Minibinder design against a thermonuclease family protein

The target was a thermonuclease family protein from Methylotenera sp.

Target sequence: MKIHSNPILLVAFLSLLATSTAQAFTVEVRRVHDGDTIQVLSDTLPMPLANMAVRLRGIDTPELAGKCPAEKAKAKLATAYLKGLVKQGDVLTLNNPKWDKYGGRIDADVTWRDVDLAQAMIAAGYAVPYFGKGAKNDWCAP

Starting binder: MTIKERISEFLKRHPDRYEATRAFLKSMSEPDPDSGDDSEAAREKRAEYRGLLEYLEELRAAAQ

In silico complex, binder last:
């Protein structure tokens, strides 16, 4: 009867935990650029890496320079809403930061005081889910 | 100063930040599985972060 067959399993579990963790990064809000992009400053990196434009992963929002008056108006509302949530000096947590496909931003999962900002933007009606695949929302549609 | 020299000086002042800095550089050196971006610009940028990550790991190894 083999009662002592479990010591290897304990070691394996510890190994898996060590390999699965993405480091969370804290940053300070410098300003809200628009409904999905926040300029931040990190205290875990030297300049110029510390100065980052962070895009909220997983959403699409209307653009301030959008194609039509309706999109531009929606973008102003989205921007104002996000500015109402997070203020200069607030601390955000970034998870899983990656280089932005379209230029110079960092895509990340972003939380503020345990609030997922991407989900907050969706819940408020200022964003739709979008993960970089398929057509973007037509913010000019009626 | 070069970005490598800035990293070296930063970690001398903040040695407790080594793992966070390394994890950030590693994450940035890898593609985003959700977007699948494989453009030349994206690959070049990831390679830049990989180079910084390798430099950081060399600093740690030399200090041990």
């Amino acid at each position: 009867m083999k009662i002592h067959s479990n010591p290897i399993l304990l070691v394996a579990f510890l190994s898996l935990l060590a390999t699965s963790t993405a480091q969370a990064f804290t940053v300070e809000v410098r300003r809200v650029h628009d409904g999905d992009t926040i300029q931040v400053l990190s205290d875990t990196l030297p300049m110029p890496l510390a100065n980052m434009a962070v895009r909220l992963r997983g959403i699409d929002t209307p653009e301030l320079a959008g194609k039509c008056p309706a999109e531009k108006a929606k973008a102003k509302l989205a921007t104002a809403y996000l500015k109402g949530l997070v203020k200069q000096g607030d601390v955000l947590t970034l998870n899983n930061p990656k280089w932005d496909k379209y230029g110079g931003r960092i895509d990340a999962d972003v939380t503020w005081r345990d609030v997922d900002l991407a989900q907050a933007m969706i819940a408020a009606g200022y964003a739709v889910p979008y993960f970089g695949k398929g057509a973007k929302n037509d913010w000019c549609a009626p | 100063m070069t970005i490598k020299e800035r990293i070296s000086e930063f970690l001398k002042r903040h040695p407790d930040r080594y793992e966070a800095t390394r994890a950030f550089l590693k994450s940035m050196s890898e593609p985003d599985p959700d977007s699948g971006d494989d453009s030349e610009a994206a690959r070049e940028k990831r390679a830049e972060y990989r180079g910084l990550l390798e430099y950081l790991e060399e600093l740690r190894a030399a200090a041990q």

All structures and outcomes here came from computational prediction of the binding interface, not from measurement.

1. The first design carried M28->L in binder helix 2, where methionine packed against target P97, K98, W99 and I106. The mutation made predicted binding stronger, and this design became the reference. Leucine kept all those contacts except W99. Its shorter, less flexible side chain may have settled more readily into this largely hydrophobic patch.

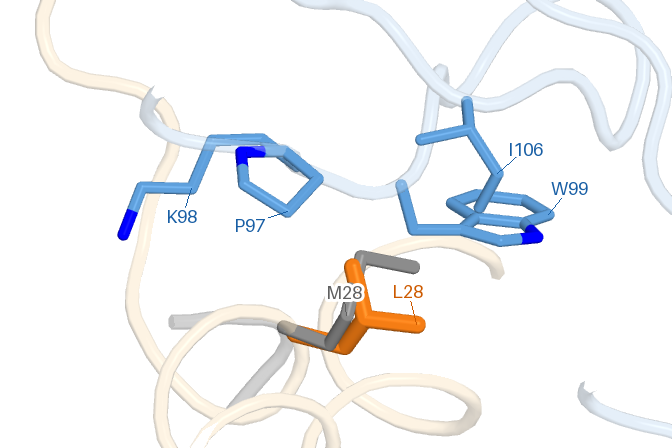
M28->L beside target P97, K98, W99 and I106, with the old side chain gray, the new one orange and target residues blue. The close-ups each come from a single predicted structure, whose polar contacts are dashed; a bond that most other predictions lack is treated as absent in the text.

2. This design combined F10->V in helix 1 with E30->Q and P31->H in the loop. F10 lay against target L45 and P46, E30 formed a salt bridge with target K98, and P31 grazed that lysine. Predicted engagement was comparable to the reference, which was retained. All three new residues made only marginal contact, but the binder shifted, and new packing elsewhere perhaps compensated.

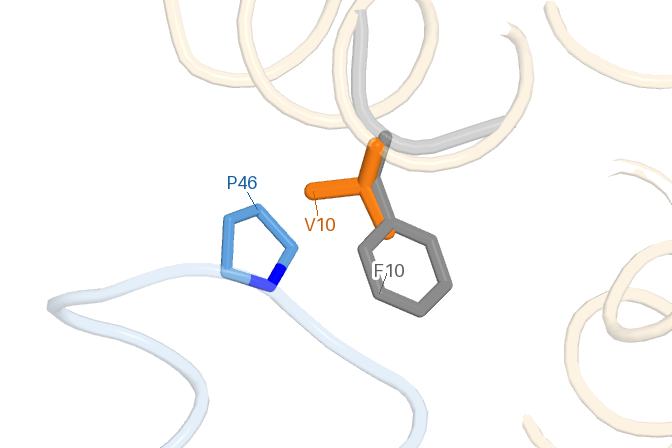
F10->V near target P46, with the old binder overlaid on the new pose.

3. R6->Q changed a helix 1 arginine that only brushed target M47 and P48. In the model, the variant behaved as a binder equivalent to the reference. Glutamine brushed the same residues, suggesting that the positive charge contributed little here.

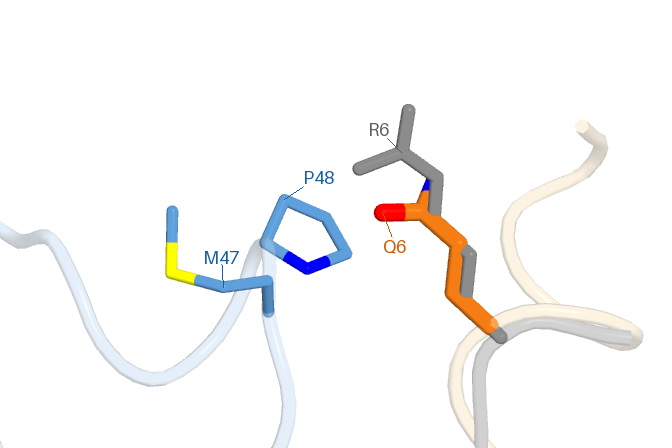
R6->Q beside target M47 and P48.

4. R6->T put a short, branched side chain in place of the same peripheral arginine. The predicted result was a neutral change. Threonine only grazed target M47, so length also appeared dispensable in this reference.

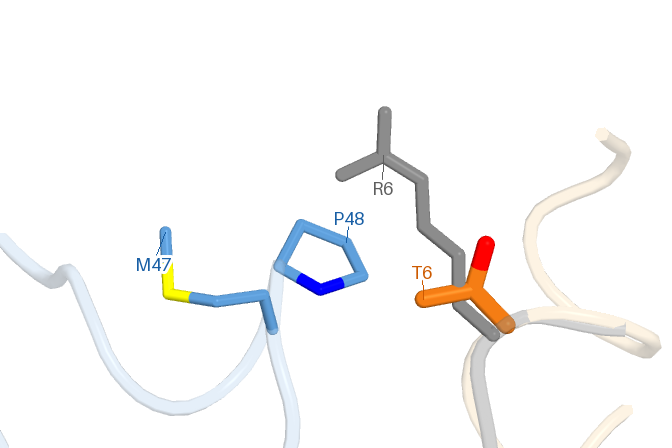
R6->T beside target M47 and P48.

5. D32->N altered a loop aspartate that rested on target K98, close to the like charge of target D107. In the prediction, it left binding as it was. Asparagine kept the packing and hydrogen-bonded to D107, but binder D34 now approached that same acid, possibly offsetting the benefit.

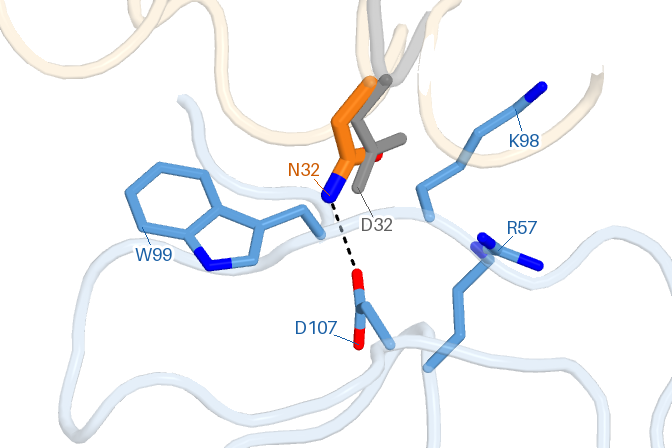
D32->N among target R57, K98, W99 and D107.

6. F24->E replaced the helix 2 phenylalanine nestled among target F25, L45, L49, M52 and P97. Against the reference, its predicted binding was judged far worse. No reliable bound arrangement emerged, probably because burying a carboxylate among nonpolar side chains costs it its water without supplying a partner.

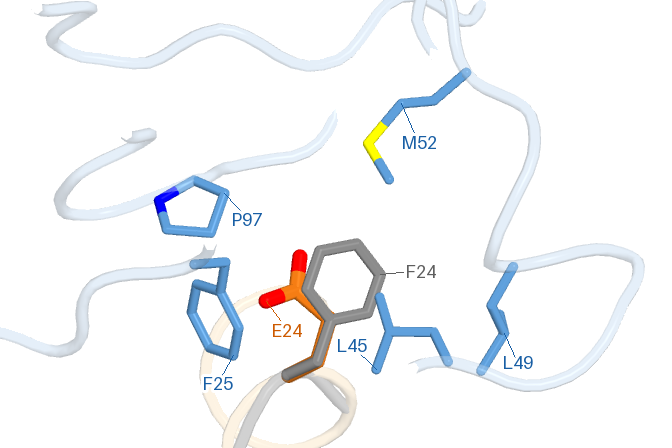
F24->E overlaid on the reference pose, among target F25, L45, L49, M52 and P97.

7. F24->R brought a long, positive side chain to the same hydrophobic pocket. It made predicted binding much weaker. Again the binder could not be placed with confidence, suggesting that the pocket accepted neither sign of charge.

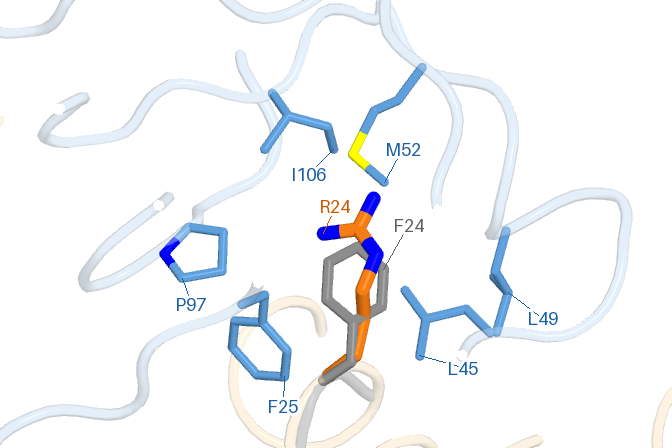
F24->R overlaid on the reference pose, among target F25, L45, L49, M52, P97 and I106.

8. F24->Y kept the ring that occupied this pocket and added a hydroxyl. Predicted engagement was sharply reduced, and the model settled on no dependable pose. Aromatic character was apparently not enough: the hydroxyl may have lacked room or a hydrogen-bond partner.

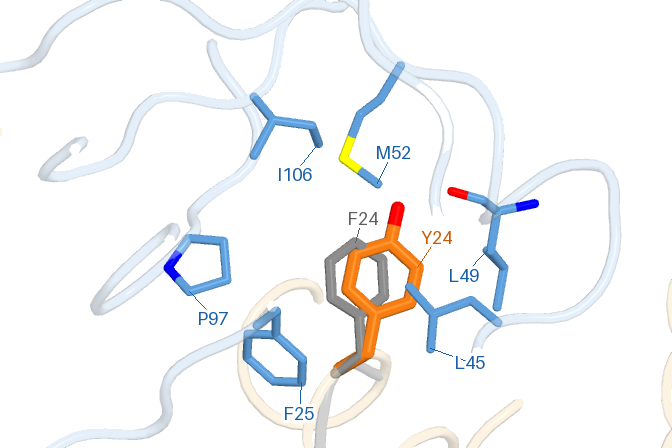
F24->Y overlaid on the reference pose, among target F25, L45, L49, M52, P97 and I106.

9. Here F24->Y came with I7->D in helix 1 and D32->E in the loop. Beyond the pocket contacts of F24, I7 packed on target P46, and D32 on target K98. The variant behaved as a severely compromised binder in the model, with its placement unresolved. Tyrosine alone had done as much, so the other mutations could not be assessed.

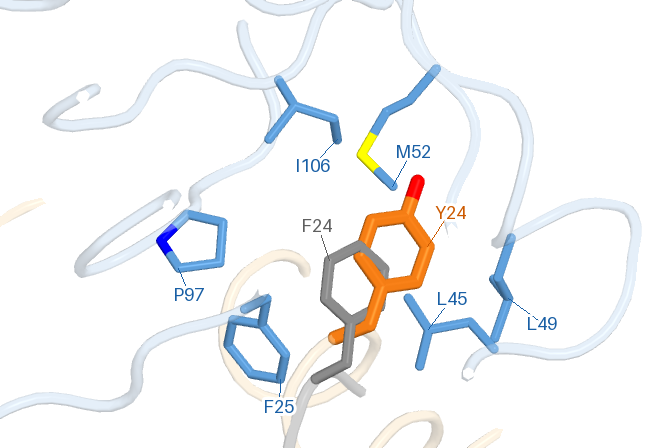
F24->Y from the triple variant, overlaid on the reference pose among target F25, L45, L49, M52, P97 and I106.

10. S27->D changed a helix 2 serine that touched target P97 and hydrogen-bonded to its backbone, while its own backbone bonded to target K98. The predicted result was a large setback. Aspartate kept the K98 bond and packed on target F25 and P97, but lost the P97 hydrogen bond. A likely reason was that a carboxylate, unlike a hydroxyl, cannot donate to a backbone carbonyl.

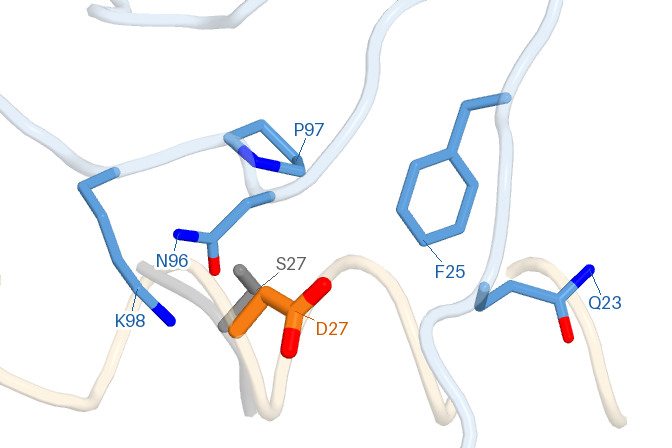
S27->D among target Q23, F25, N96, P97 and K98.

11. R17->H altered a helix 2 arginine that hydrogen-bonded to the backbone of target D43 and leaned on target T44. It boosted predicted binding and was carried forward in a new reference. Histidine kept the hydrogen bond but gave up the T44 packing, while binder I3, R6 and F10 gained contacts and helix 2 lost some. The compact ring may have let helix 1 sit closer.

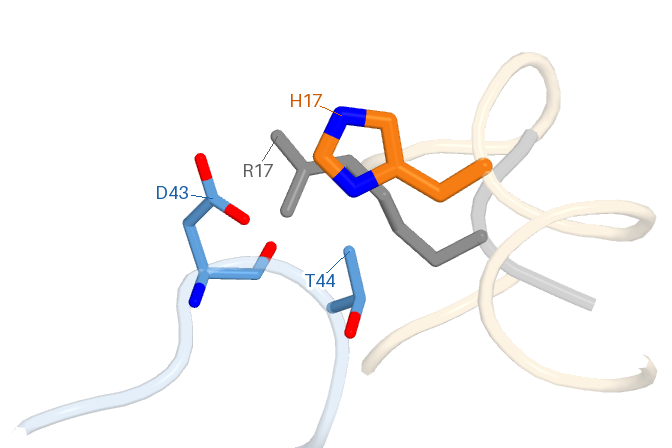
R17->H beside target D43 and T44.

12. R6->H returned to helix 1, where the arginine now packed on target P46. Against the new reference, its predicted binding was judged far worse. Histidine only skimmed target P46 and M47, and binder H17 lost its bond to target D43. Since glutamine and threonine had been tolerated earlier, either the ring fitted poorly or position 6 mattered more in this reference.

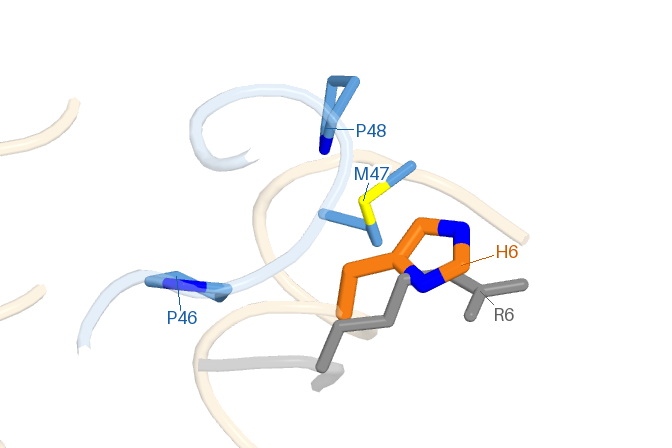
R6->H beside target P46, M47 and P48.

13. T21->V removed a helix 2 hydroxyl that hydrogen-bonded to the backbone of target T44. It made predicted binding no different. The similarly shaped valine packed on target L45, plausibly trading a polar contact for a hydrophobic one.

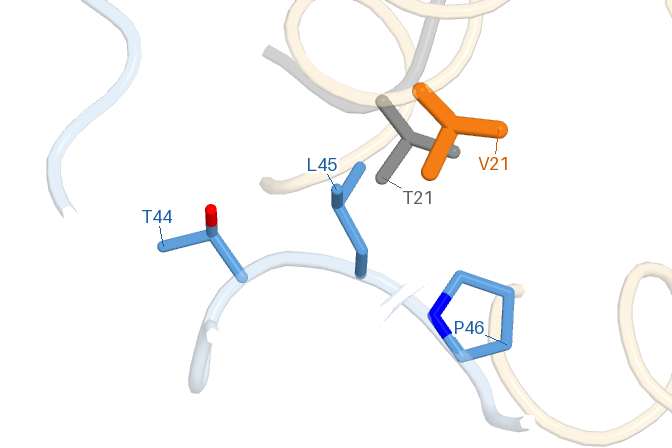
T21->V beside target T44, L45 and P46.

14. K45->G removed the helix 3 side chain that lay against target W99. Predicted engagement was greatly reduced. Glycine hardly reached W99, binder L28 lost the contact it had by then regained with that ring, and binder S39 lost its hydrogen bonds to the backbone of target K101. Lysine's aliphatic stem probably covered the tryptophan, and glycine may also have loosened the helix.

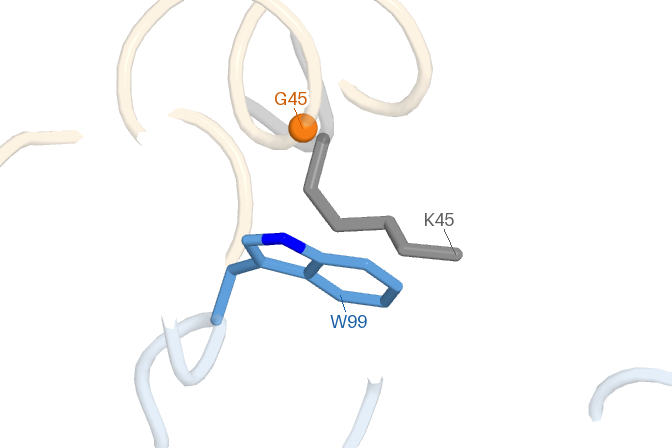
K45->G beside target W99, with the old binder overlaid on the new pose.

15. Y49->M replaced another helix 3 residue resting on target W99. The variant behaved as an equivalent binder in the model. Methionine packed on both target W99 and L49, suggesting that a nonpolar chain could stand in for the ring.

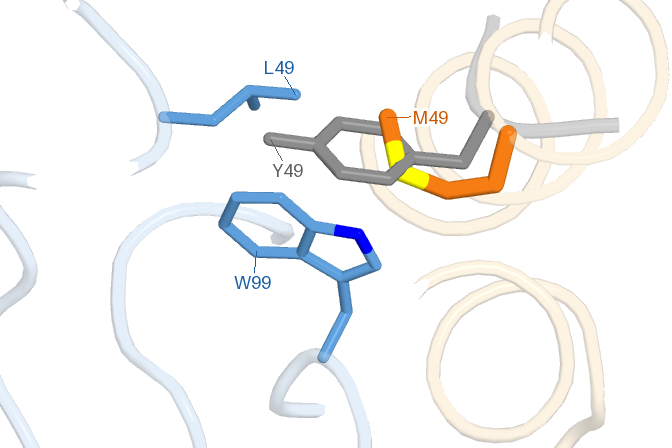
Y49->M beside target L49 and W99.

16. A20->S added a hydroxyl to a helix 2 alanine that touched target T44. The predicted change was neutral. Serine kept the contact without adding a hydrogen bond, so a little polarity seemed acceptable here.

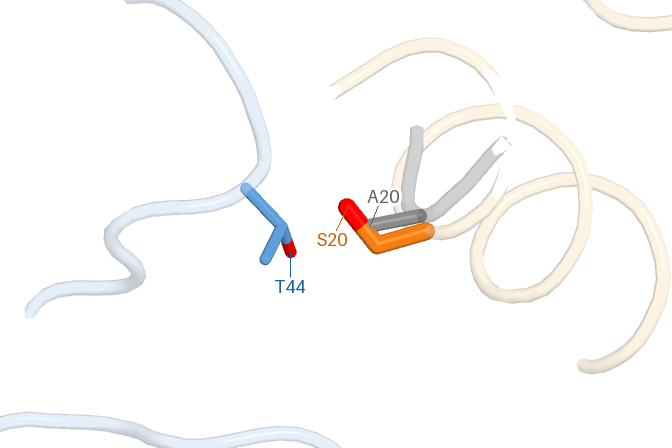
A20->S beside target T44.

17. This design combined L28->F in helix 2, S39->N in the loop and K45->R in helix 3. L28 touched target P97, K98, W99 and I106, S39 bonded to the backbone of target K101, and K45 lay on W99. Together the mutations greatly reduced predicted binding. Asparagine reached target Y102 and arginine bonded to the backbone of target G103, but phenylalanine shifted from K98 toward target M52, and binder S27 lost its P97 packing and K98 bond. Crowding at position 28 was plausible, though no mutation was tested alone.

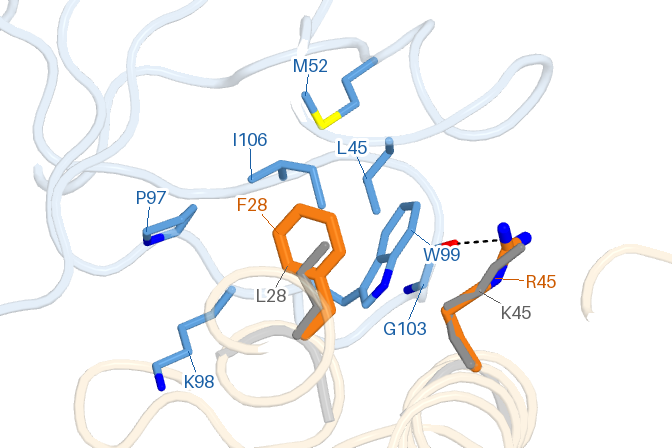
L28->F and K45->R among target L45, M52, P97, K98, W99, G103 and I106.

18. A20->E in helix 2 came with D34->S and S35->I in the loop. A20 touched target T44, while D34 and S35 only grazed target F131 and K101, respectively. Predicted binding was judged better, and all three mutations entered the reference. Glutamate packed on target F25 and hydrogen-bonded to T44, isoleucine packed on K101, and serine remained peripheral. The new contacts, or one less acid near target D107, could have helped, but their shares could not be separated.

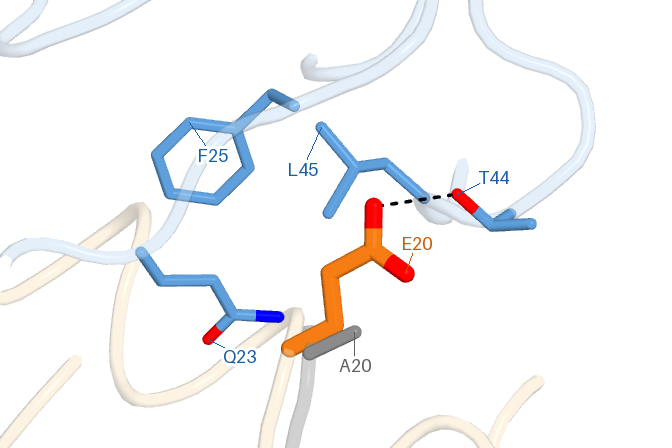
A20->E among target Q23, F25, T44 and L45.

19. This design joined F10->Q in helix 1 with E20->K and F24->Y in helix 2. F10 covered target T44, L45 and P46, E20 engaged target F25 and T44, and F24 filled its pocket. The mutations made predicted binding much weaker. Glutamine exchanged its packing for a bond to the T44 backbone, lysine formed a salt bridge with target D43, and tyrosine lost target L49 and P97. Tyrosine was the likeliest cause, given design 8, although the others may have contributed.

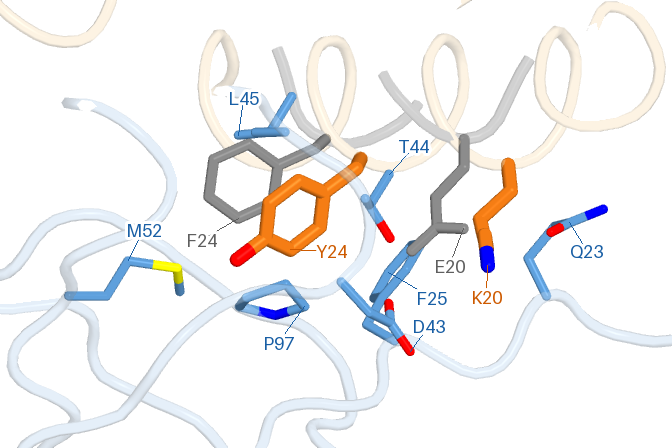
F24->Y and E20->K among target Q23, F25, D43, T44, L45, M52 and P97.

The best was design 18, carrying R17->H, A20->E, M28->L, D34->S and S35->I. Its predicted binding was far better than that of the starting binder, and its interface was modelled with confidence.

Final binder: MTIKERISEFLKRHPDHYEETRAFLKSLSEPDPSIGDDSEAAREKRAEYRGLLEYLEELRAAAQ

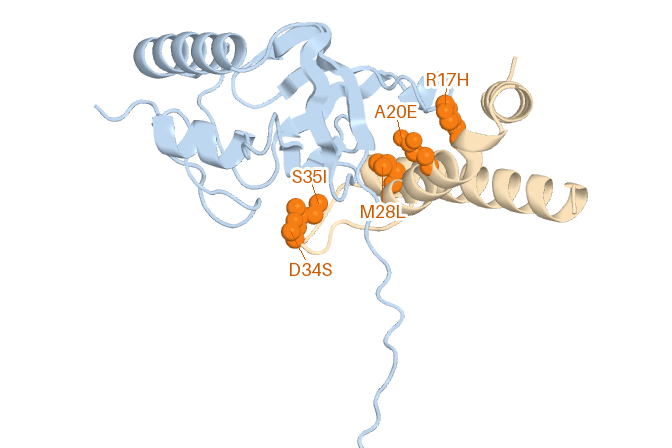
The final complex, with the target pale blue, the binder pale orange and side chains that differ from the start as orange spheres.

The predictions favored a hydrophobic center on helix 2, with phenylalanine at binder position 24 in the pocket around target F25, L45 and M52, and leucine at 28 against target P97, W99 and I106. Between them, position 27 suited a small hydrogen-bond donor facing the P97 backbone. Target W99 appeared to need cover from a long side chain at binder 45, with tyrosine or methionine at 49. Toward the edges, the predictions favored histidine at 17 near target T44 and, as a set, glutamate at 20, serine at 34 and isoleucine at 35. Positions 21 and 32 tolerated conservative changes. The predictions argued against charge or a hydroxyl at 24, aspartate at 27, glycine at 45 and histidine at 6, and gave no support to extra polar contacts gained at the expense of the central packing.